Mutating a nanobody against a bacterial helix-turn-helix domain protein

The target is a bacterial helix-turn-helix domain protein, and the sequence may cover just one domain of it.

Target sequence: MKAARLETSPRLQRVLDYLSDGREHSTLDIVVGASVCAVNSCIAELRANGYHITCRREGDVWLYRLVARAEAA

Starting nanobody (VHH): QVQLVQSGGGLVQAGGSLRLSCAASVRVSSINFLGWYRQAPGKQRELVADILSRGGTIYADSGKGRFTISRDNAKNTVYLQMNRLKPEDTAVYYCHALSLSRGAYDAWGQGTQVTVSS

This is the structural model for those sequences.
Amino acid sequence: MKAARLETSPRLQRVLDYLSDGREHSTLDIVVGASVCAVNSCIAELRANGYHITCRREGDVWLYRLVARAEAA
Amino acid sequence: QVQLVQSGGGLVQAGGSLRLSCAASVRVSSINFLGWYRQAPGKQRELVADILSRGGTIYADSGKGRFTISRDNAKNTVYLQMNRLKPEDTAVYYCHALSLSRGAYDAWGQGTQVTVSS
Repeated sequence: MKAARLETSPRLQRVLDYLSDGREHSTLDIVVGASVCAVNSCIAELRANGYHITCRREGDVWLYRLVARAEAA
Repeated sequence: QVQLVQSGGGLVQAGGSLRLSCAASVRVSSINFLGWYRQAPGKQRELVADILSRGGTIYADSGKGRFTISRDNAKNTVYLQMNRLKPEDTAVYYCHALSLSRGAYDAWGQGTQVTVSS
């Protein structure tokens, strides 16, 4: 997913903005904070746009963090 | 139109420090990715550091632990503090602002030379 898809997707933009504090956020945090339902799809699409988002498991919770961005197009 | 005006840079001996500044014509807290790239002769432009709209920071491995990005919202300025400089840090440093939300833009500063002598 390149920059054009991100530029036309308000849901992806909301997730990217929510993750822009550089902190770890749970799936539920992202649902509430970015007003999205399909977190896994949003993360997959952001990764396809070249955004490096780490994911780790703590107990039954998945934690996501934005750690790098796409190269300039 | 977004304008980025860089200051700082210059010649410094290895082990020294420099602070780069970049003043923006828009609120720096509204910019999704605001930071620096650098380009050495014969090399591709590479990310050095970003500060994100909500305060997250991203550092390239080459400067991690030596470089610090920060911003001053009142002065509408982003800073790159570069410590323990090495000759391989010699490059033209460009301020870059990317916004993907309302009023999308992709803007570059004019560039500033950083030269680190041994």

The site in question spans a helical stretch of the target from Gln13 to Ser20, a strand from Leu66 to Ala68, and nearby loops. Numbering runs sequentially along each chain, with no antibody scheme applied. All structures and binding outcomes here are computed predictions, with no measurements behind them.

Each variant is made from, and compared with, the best design so far, called the parent. The first parent is the starting nanobody, which has no reliably modelled position on the target.

Variant 1. It would seem that R54I leaves predicted affinity for the target lower. This CDR2 mutation replaces a long, positively charged side chain with a branched hydrophobic one. Neither design docks convincingly, so the decline cannot be traced to a contact. The parent keeps Arg54.

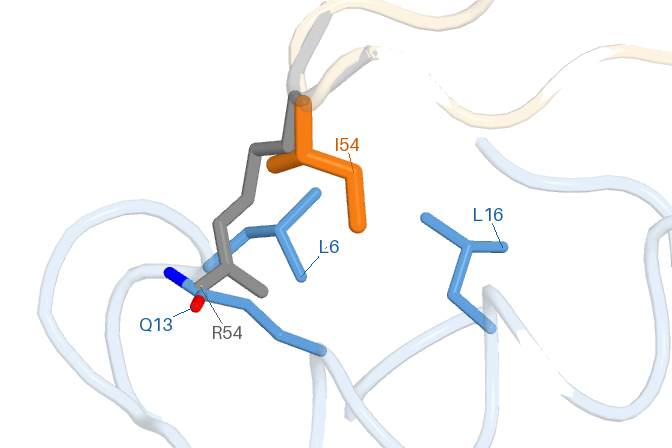
R54I near target Leu6, Gln13 and Leu16, with the old binder laid onto the new pose; in the close-ups, old side chains are gray, new ones orange and target residues blue. Throughout, dashed lines are the polar contacts of just the one model drawn; only those that persist from model to model count as bonds in the text.

Variant 2. For this binder, D50T/L52Y is predicted to hinder binding. CDR2 loses a negative charge and gains an aromatic ring with a hydroxyl group. The binding geometry remains uncertain, leaving no way to tell which change matters, and both are dropped.

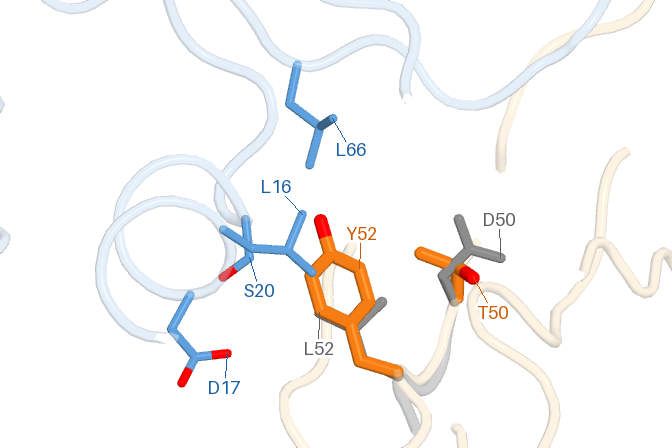
D50T/L52Y with target Leu16, Asp17, Ser20 and Leu66, the old binder laid onto the new pose.

Variant 3. With S99R/R102S, the modelled association with the target seems to hold. The pair moves an arginine earlier in CDR3 without altering net charge. There is still no dependable complex to interpret, and the parent stays as it is.

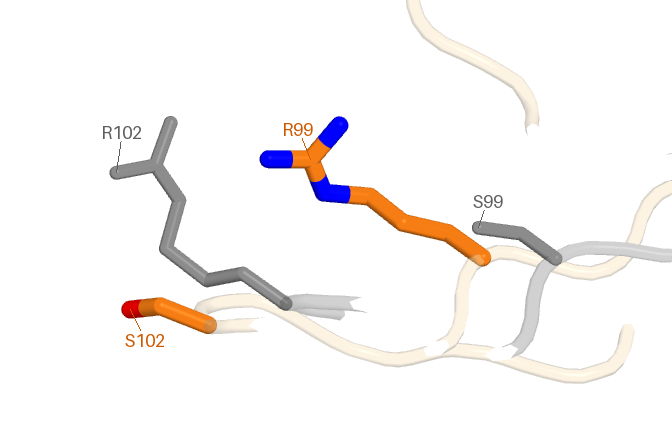
S99R/R102S, with no target residue close enough to be drawn.

Variant 4. F33S/L52G appears to leave predicted affinity lower. It strips hydrophobic side chains from CDR1 and CDR2, which may remove surface that could be buried against the target. Without a settled pose that is only a guess. Neither mutation is kept.

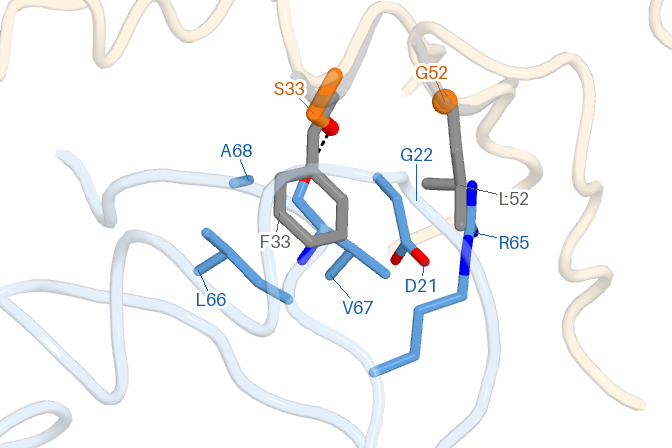
F33S/L52G with target Asp21, Gly22 and Arg65 through Ala68, the old binder laid onto the new pose.

Variant 5. L52N/S101D is expected to hinder binding. A CDR2 leucine becomes polar and CDR3 picks up an acid. The models again offer no trustworthy contacts to explain the result, so the starting sequence remains the parent.

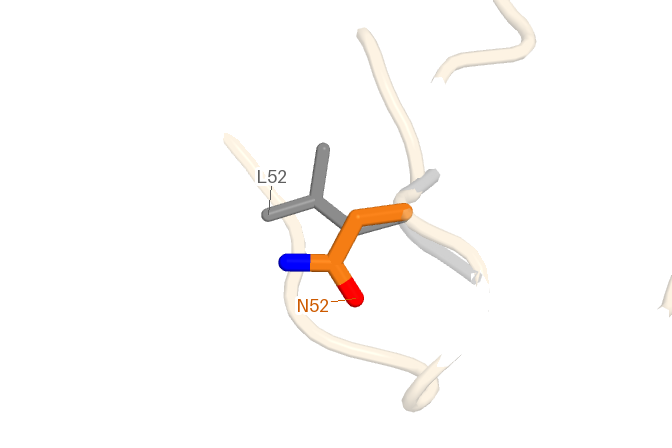
L52N, with the old binder laid onto the new pose and no target residue close enough to be drawn.

Variant 6. With L52F/L100Y, the predicted association improves, and a credible pose emerges. In CDR2, Phe52 rests against the target's Ser20 and Leu66. In CDR3, Tyr100 lies against the target's Leu6, Gln13 and Leu16. Broad aromatic rings plausibly cover these partly hydrophobic patches better than leucines do, although the credit belongs to the pair. This becomes the parent.

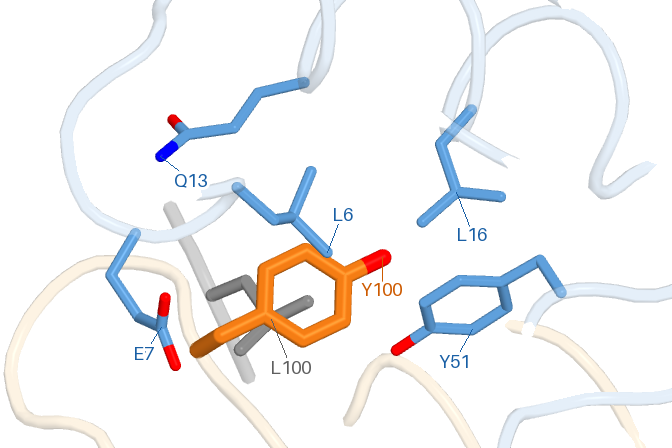
L100Y with target Leu6, Glu7, Gln13, Leu16 and Tyr51.

Variant 7. It would seem that F33Y lowers predicted affinity. The parent's Phe33, in CDR1, nestles among the target's Leu16, Tyr51, Leu66 and Arg69, bridging the helix and the strand. With tyrosine there, the pose becomes unreliable. Only a hydroxyl has been added, which suggests that this spot lacks either room or a hydrogen-bonding partner for it. Phe33 stays.

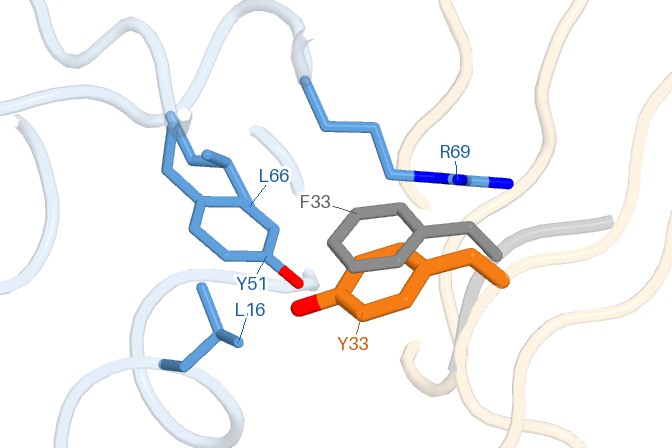
F33Y with target Leu16, Tyr51, Leu66 and Arg69.

Variant 8. For this binder, D50Y is predicted to hinder binding severely. Asp50 in CDR2 sits against the target's Arg69 and forms a salt bridge with it, whereas the tyrosine variant has no convincing pose. The likely cost is the lost charge pairing, perhaps compounded by the bulk of the ring. Asp50 is retained.

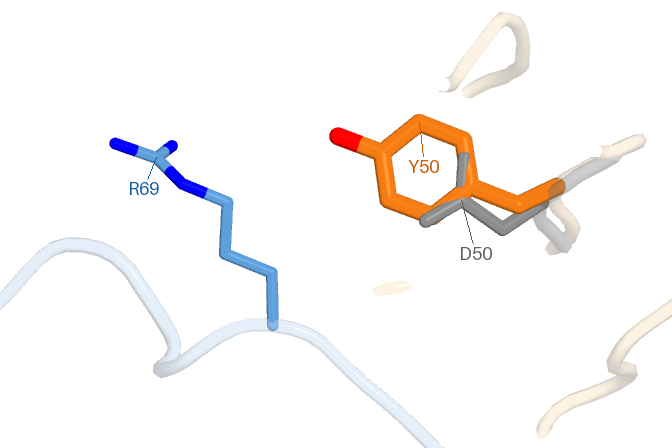
D50Y with target Arg69.

Variant 9. With G56R, the modelled association deteriorates. In the parent, Gly56 of CDR2 makes a backbone-to-backbone hydrogen bond with the target's Ser20. The variant binds in a different pose, with Arg56 touching the target's Gly22 and Leu66 and hydrogen bonding to the backbone of Leu66 and Val67. That also brings it near the target's like-charged Arg65. The new contacts apparently do not make up for the repulsion and the lost backbone pairing, so the parent keeps glycine.

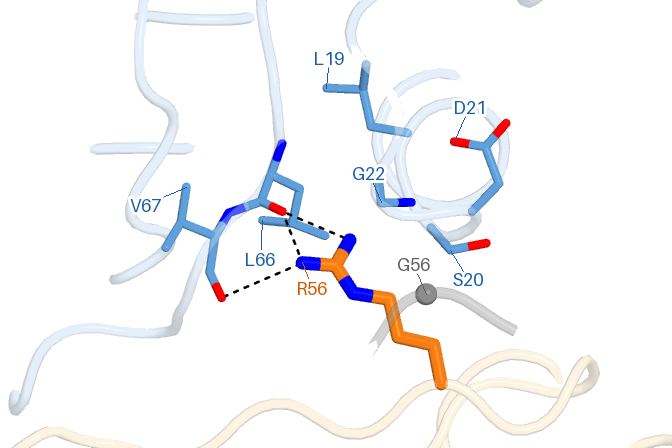
G56R with target Leu19 through Gly22, Leu66 and Val67.

Variant 10. F33W/F52Y appears to leave predicted affinity lower. The parent's Phe33 sits in its hydrophobic patch, and Phe52 covers the target's Ser20 and Leu66. Once both rings are larger and more polar, the nanobody can no longer be placed with confidence. That fits the idea of limited room at binder position 33, but either mutation could be responsible. Both are discarded.

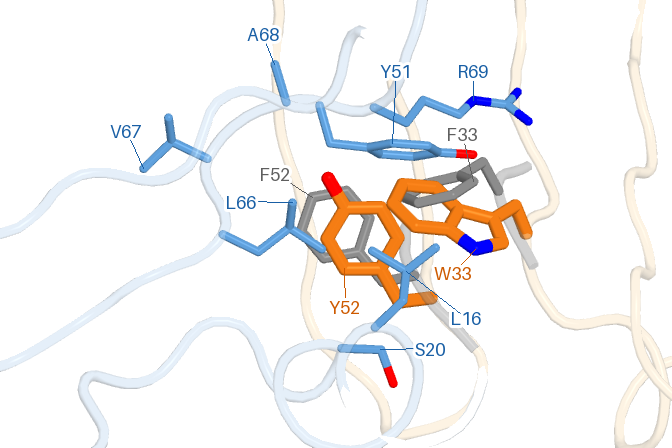
F33W/F52Y with target Leu16, Ser20, Tyr51 and Leu66 through Arg69.

Variant 11. S53K is predicted to help binding. Ser53 in CDR2 hydrogen bonds to the target's Asp17 and Ser20, and lysine trades those bonds for a salt bridge with Asp17. The binder's neighboring Arg54 loses its own contact with that aspartate. A flexible, positive side chain seems a better partner for this acid on the helix than a short hydroxyl is. Lys53 goes into the parent.

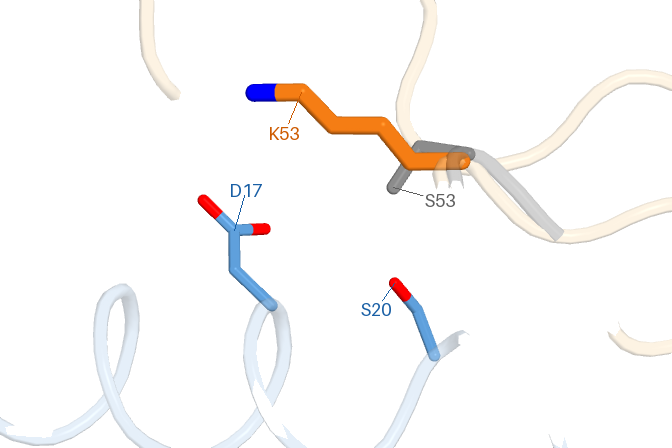
S53K with target Asp17 and Ser20.

Variant 12. With F52L/D106N, the predicted association deteriorates. Leu52 still reaches the target's Ser20 and Leu66, and Asn106 in CDR3 just grazes the target's Ala73, where the aspartate had no consistent partner. The binder even gains a hydrogen bond from Tyr37 to the target's Arg69, and contact from Ile58 to its Ala68. These contacts do not explain the decline, though leucine may cover the same patch less fully. The parent is unchanged.

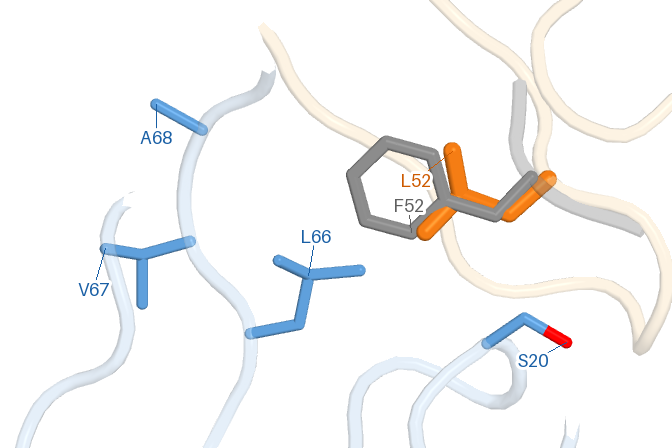
F52L with target Ser20, Leu66, Val67 and Ala68.

Variant 13. It would seem that R54Y/G56Q leaves predicted affinity far lower. The parent's Arg54 forms a salt bridge with the target's Asp21 and hydrogen bonds to the backbone of Tyr18. Its own backbone, like that of Gly56, bonds to the target's Ser20. The variant has no dependable pose. Removing the charge and crowding the turn could each upset this polar network, and neither mutation is carried forward.

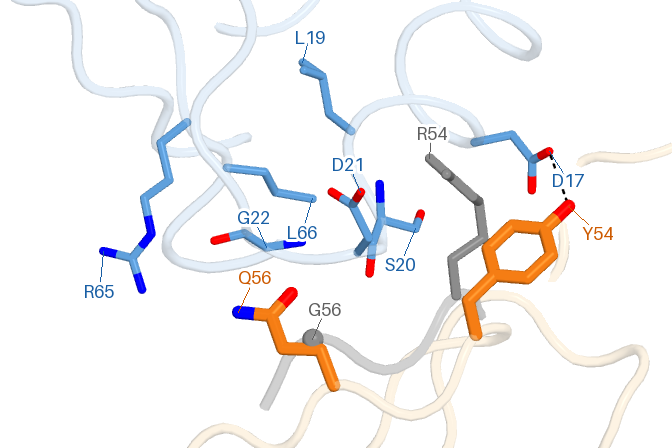
R54Y/G56Q with target Asp17, Leu19 through Gly22, Arg65 and Leu66.

Variant 14. For this binder, Y100I is predicted to be about binding-neutral. Tyr100 touches the target's Leu6, Gln13 and Leu16 and hydrogen bonds to its Asp17, while isoleucine keeps only Leu6. Elsewhere, the binder's Lys53 settles against Asp17, and its Asp50 lies less snugly against the target's Arg69. The tyrosine's extra contacts thus look dispensable in this parent, but with nothing gained, Tyr100 stays.

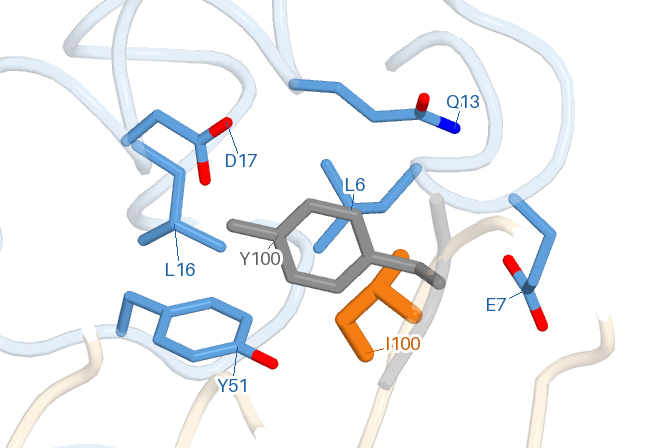
Y100I with target Leu6, Glu7, Gln13, Leu16, Asp17 and Tyr51.

Variant 15. With N32M/I58F, the modelled association improves greatly. Asn32 in CDR1 only brushes the target's Asp17, whereas methionine lies against both Leu16 and Asp17. In CDR2, the contact at position 58 shifts from the target's Val67 to Ala68. The binder's Leu47, Phe52 and Lys53 also gain packing against the target's Arg69, Val67 and Asp17, respectively. More nonpolar surface on both helix and strand probably tightens the whole fit, though the two contributions cannot be separated. Both mutations enter the parent.

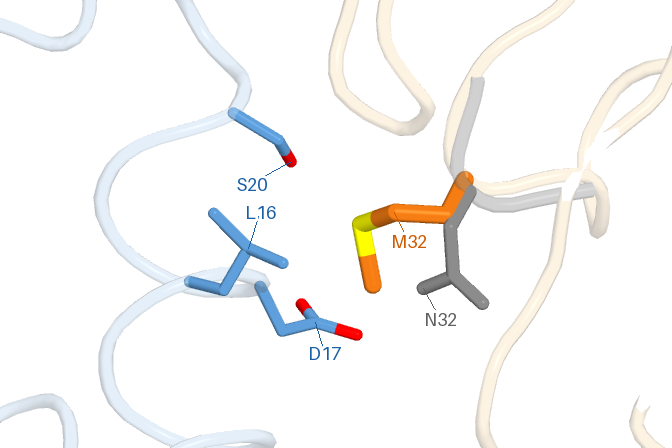
N32M with target Leu16, Asp17 and Ser20.

Variant 16. G56S/S101L appears to leave predicted affinity much lower. Ser56 touches the target's Asp21 but lacks glycine's backbone bond to Ser20. In CDR3, Leu101 leans on the target's Gln13 and Asp17, where serine only skimmed Gln13. Meanwhile the binder's Leu47, Lys53 and Arg54 lose packing against the target's Arg69, Asp17 and Tyr18. The CDR2 turn may need glycine's flexibility, although a leucine beside polar residues could also be costly. The pair is dropped.

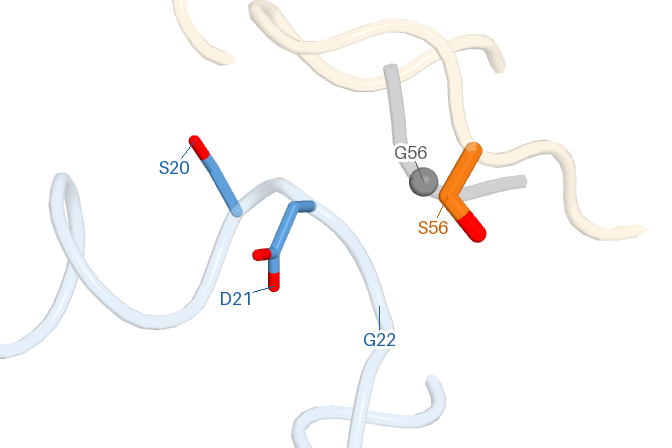
G56S with target Ser20, Asp21 and Gly22.

Variant 17. F58L/Y100L is expected to hinder binding badly. In this parent, Tyr100 spreads over the target's Leu6, Glu7, Gln13, Leu16 and Tyr51, and hydrogen bonds to Tyr51. Leu100 retains only the Leu6 contact and a backbone hydrogen bond to Gln13. Leu58 still meets the target's Ala68, but the binder's Leu47 and Arg54 lose packing against Arg69 and Tyr18 on the target. Since isoleucine was tolerated at position 100 earlier, the cost may come from losing Phe58, or from Tyr100 mattering more in this parent. Both rings stay.

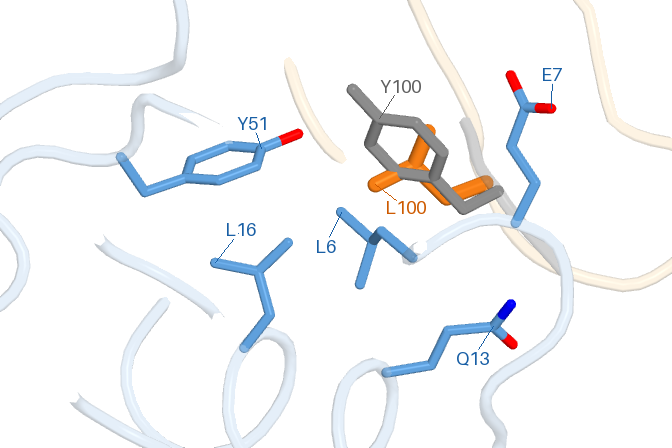
Y100L with target Leu6, Glu7, Gln13, Leu16 and Tyr51.

Variant 18. With D50M/R54P, the predicted association deteriorates sharply, and no reliable pose remains. The mutations remove the charges that pair with the target's Arg69 and Asp21. Proline also lacks a backbone NH and restricts the chain, which probably suits a turn bonded to the target's Ser20 poorly. The blame cannot be divided, and the parent stands.

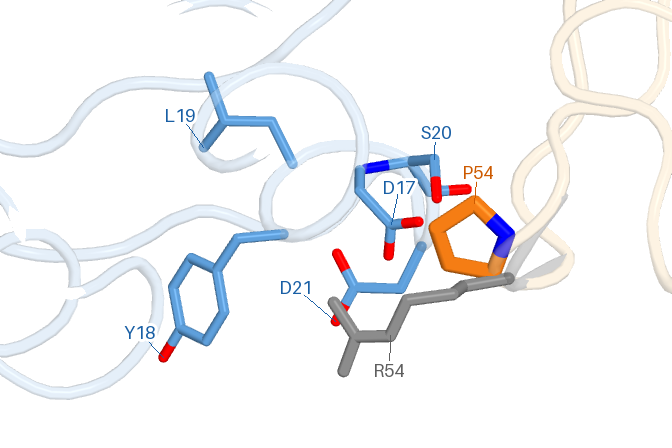
R54P with target Asp17 through Asp21, the variant laid onto the earlier design's pose.

Variant 19. It would seem that D50A/G55D leaves predicted affinity far lower. Ala50 has no lasting contact in place of the salt bridge to the target's Arg69. Asp55 loses glycine's backbone bond to the target's Ser20 and only skims that residue and Asp21, a fellow acid. The binder's Phe33 comes away from the target's Leu16, Tyr51 and Leu66. New contacts from binder Tyr37 to target Glu71, and from binder Phe52 to target Tyr51 and Ala68, apparently do not compensate. Neither mutation is kept.

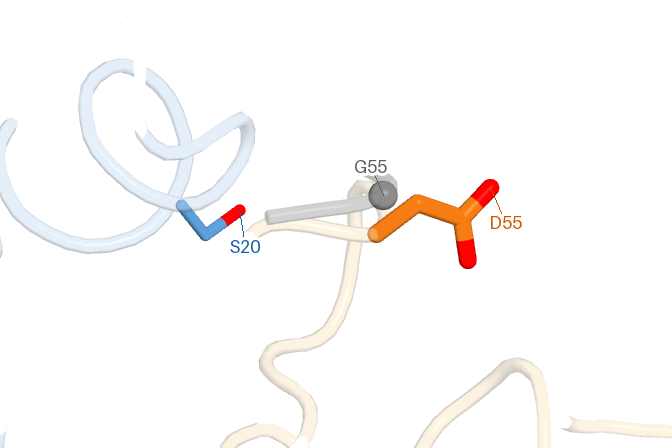
G55D with target Ser20.

The best design overall is variant 15, which carries N32M/L52F/S53K/I58F/L100Y. It has a confidently modelled interface and is predicted to bind far better than the starting nanobody.

Final sequence: QVQLVQSGGGLVQAGGSLRLSCAASVRVSSIMFLGWYRQAPGKQRELVADIFKRGGTFYADSGKGRFTISRDNAKNTVYLQMNRLKPEDTAVYYCHALSYSRGAYDAWGQGTQVTVSS

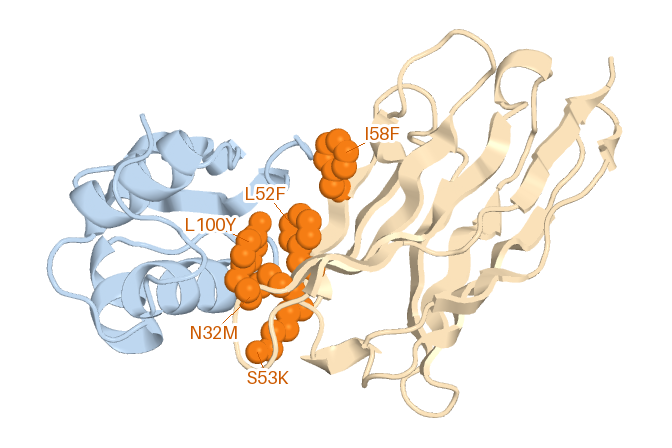
The whole final complex, with the target in pale blue, the binder in pale orange and side chains that differ from the start as orange spheres.

The predictions favor a binder that covers the target's helix and strand with hydrophobic side chains. Phe33 reaches across the target's Leu16, Tyr51 and Leu66, with Met32 on the helix and Phe52 and Phe58 along the strand. Tyr100 extends the coverage toward the target's Leu6, although isoleucine does about as well in an earlier parent. The gains at positions 32, 52, 58 and 100 come in pairs, so their individual worth is uncertain.

Around that surface, the models favor matched charges: binder Lys53 for target Asp17, Arg54 for Asp21, and Asp50 for Arg69. The target's Arg69 is also held by hydrogen bonds from the binder's Tyr37 and His96 and by packing from Leu47. Glycines at binder positions 55 and 56 appear to let the CDR2 backbone pair with the target's Ser20.

On these predictions, avoid enlarging Phe33, replacing Asp50 or Arg54, adding side chains to those glycines, or shrinking the rings at 58 and 100 together. Several of these warnings rest on paired mutations, and the most direct evidence is for keeping Phe33, Asp50, Arg54 and Gly56.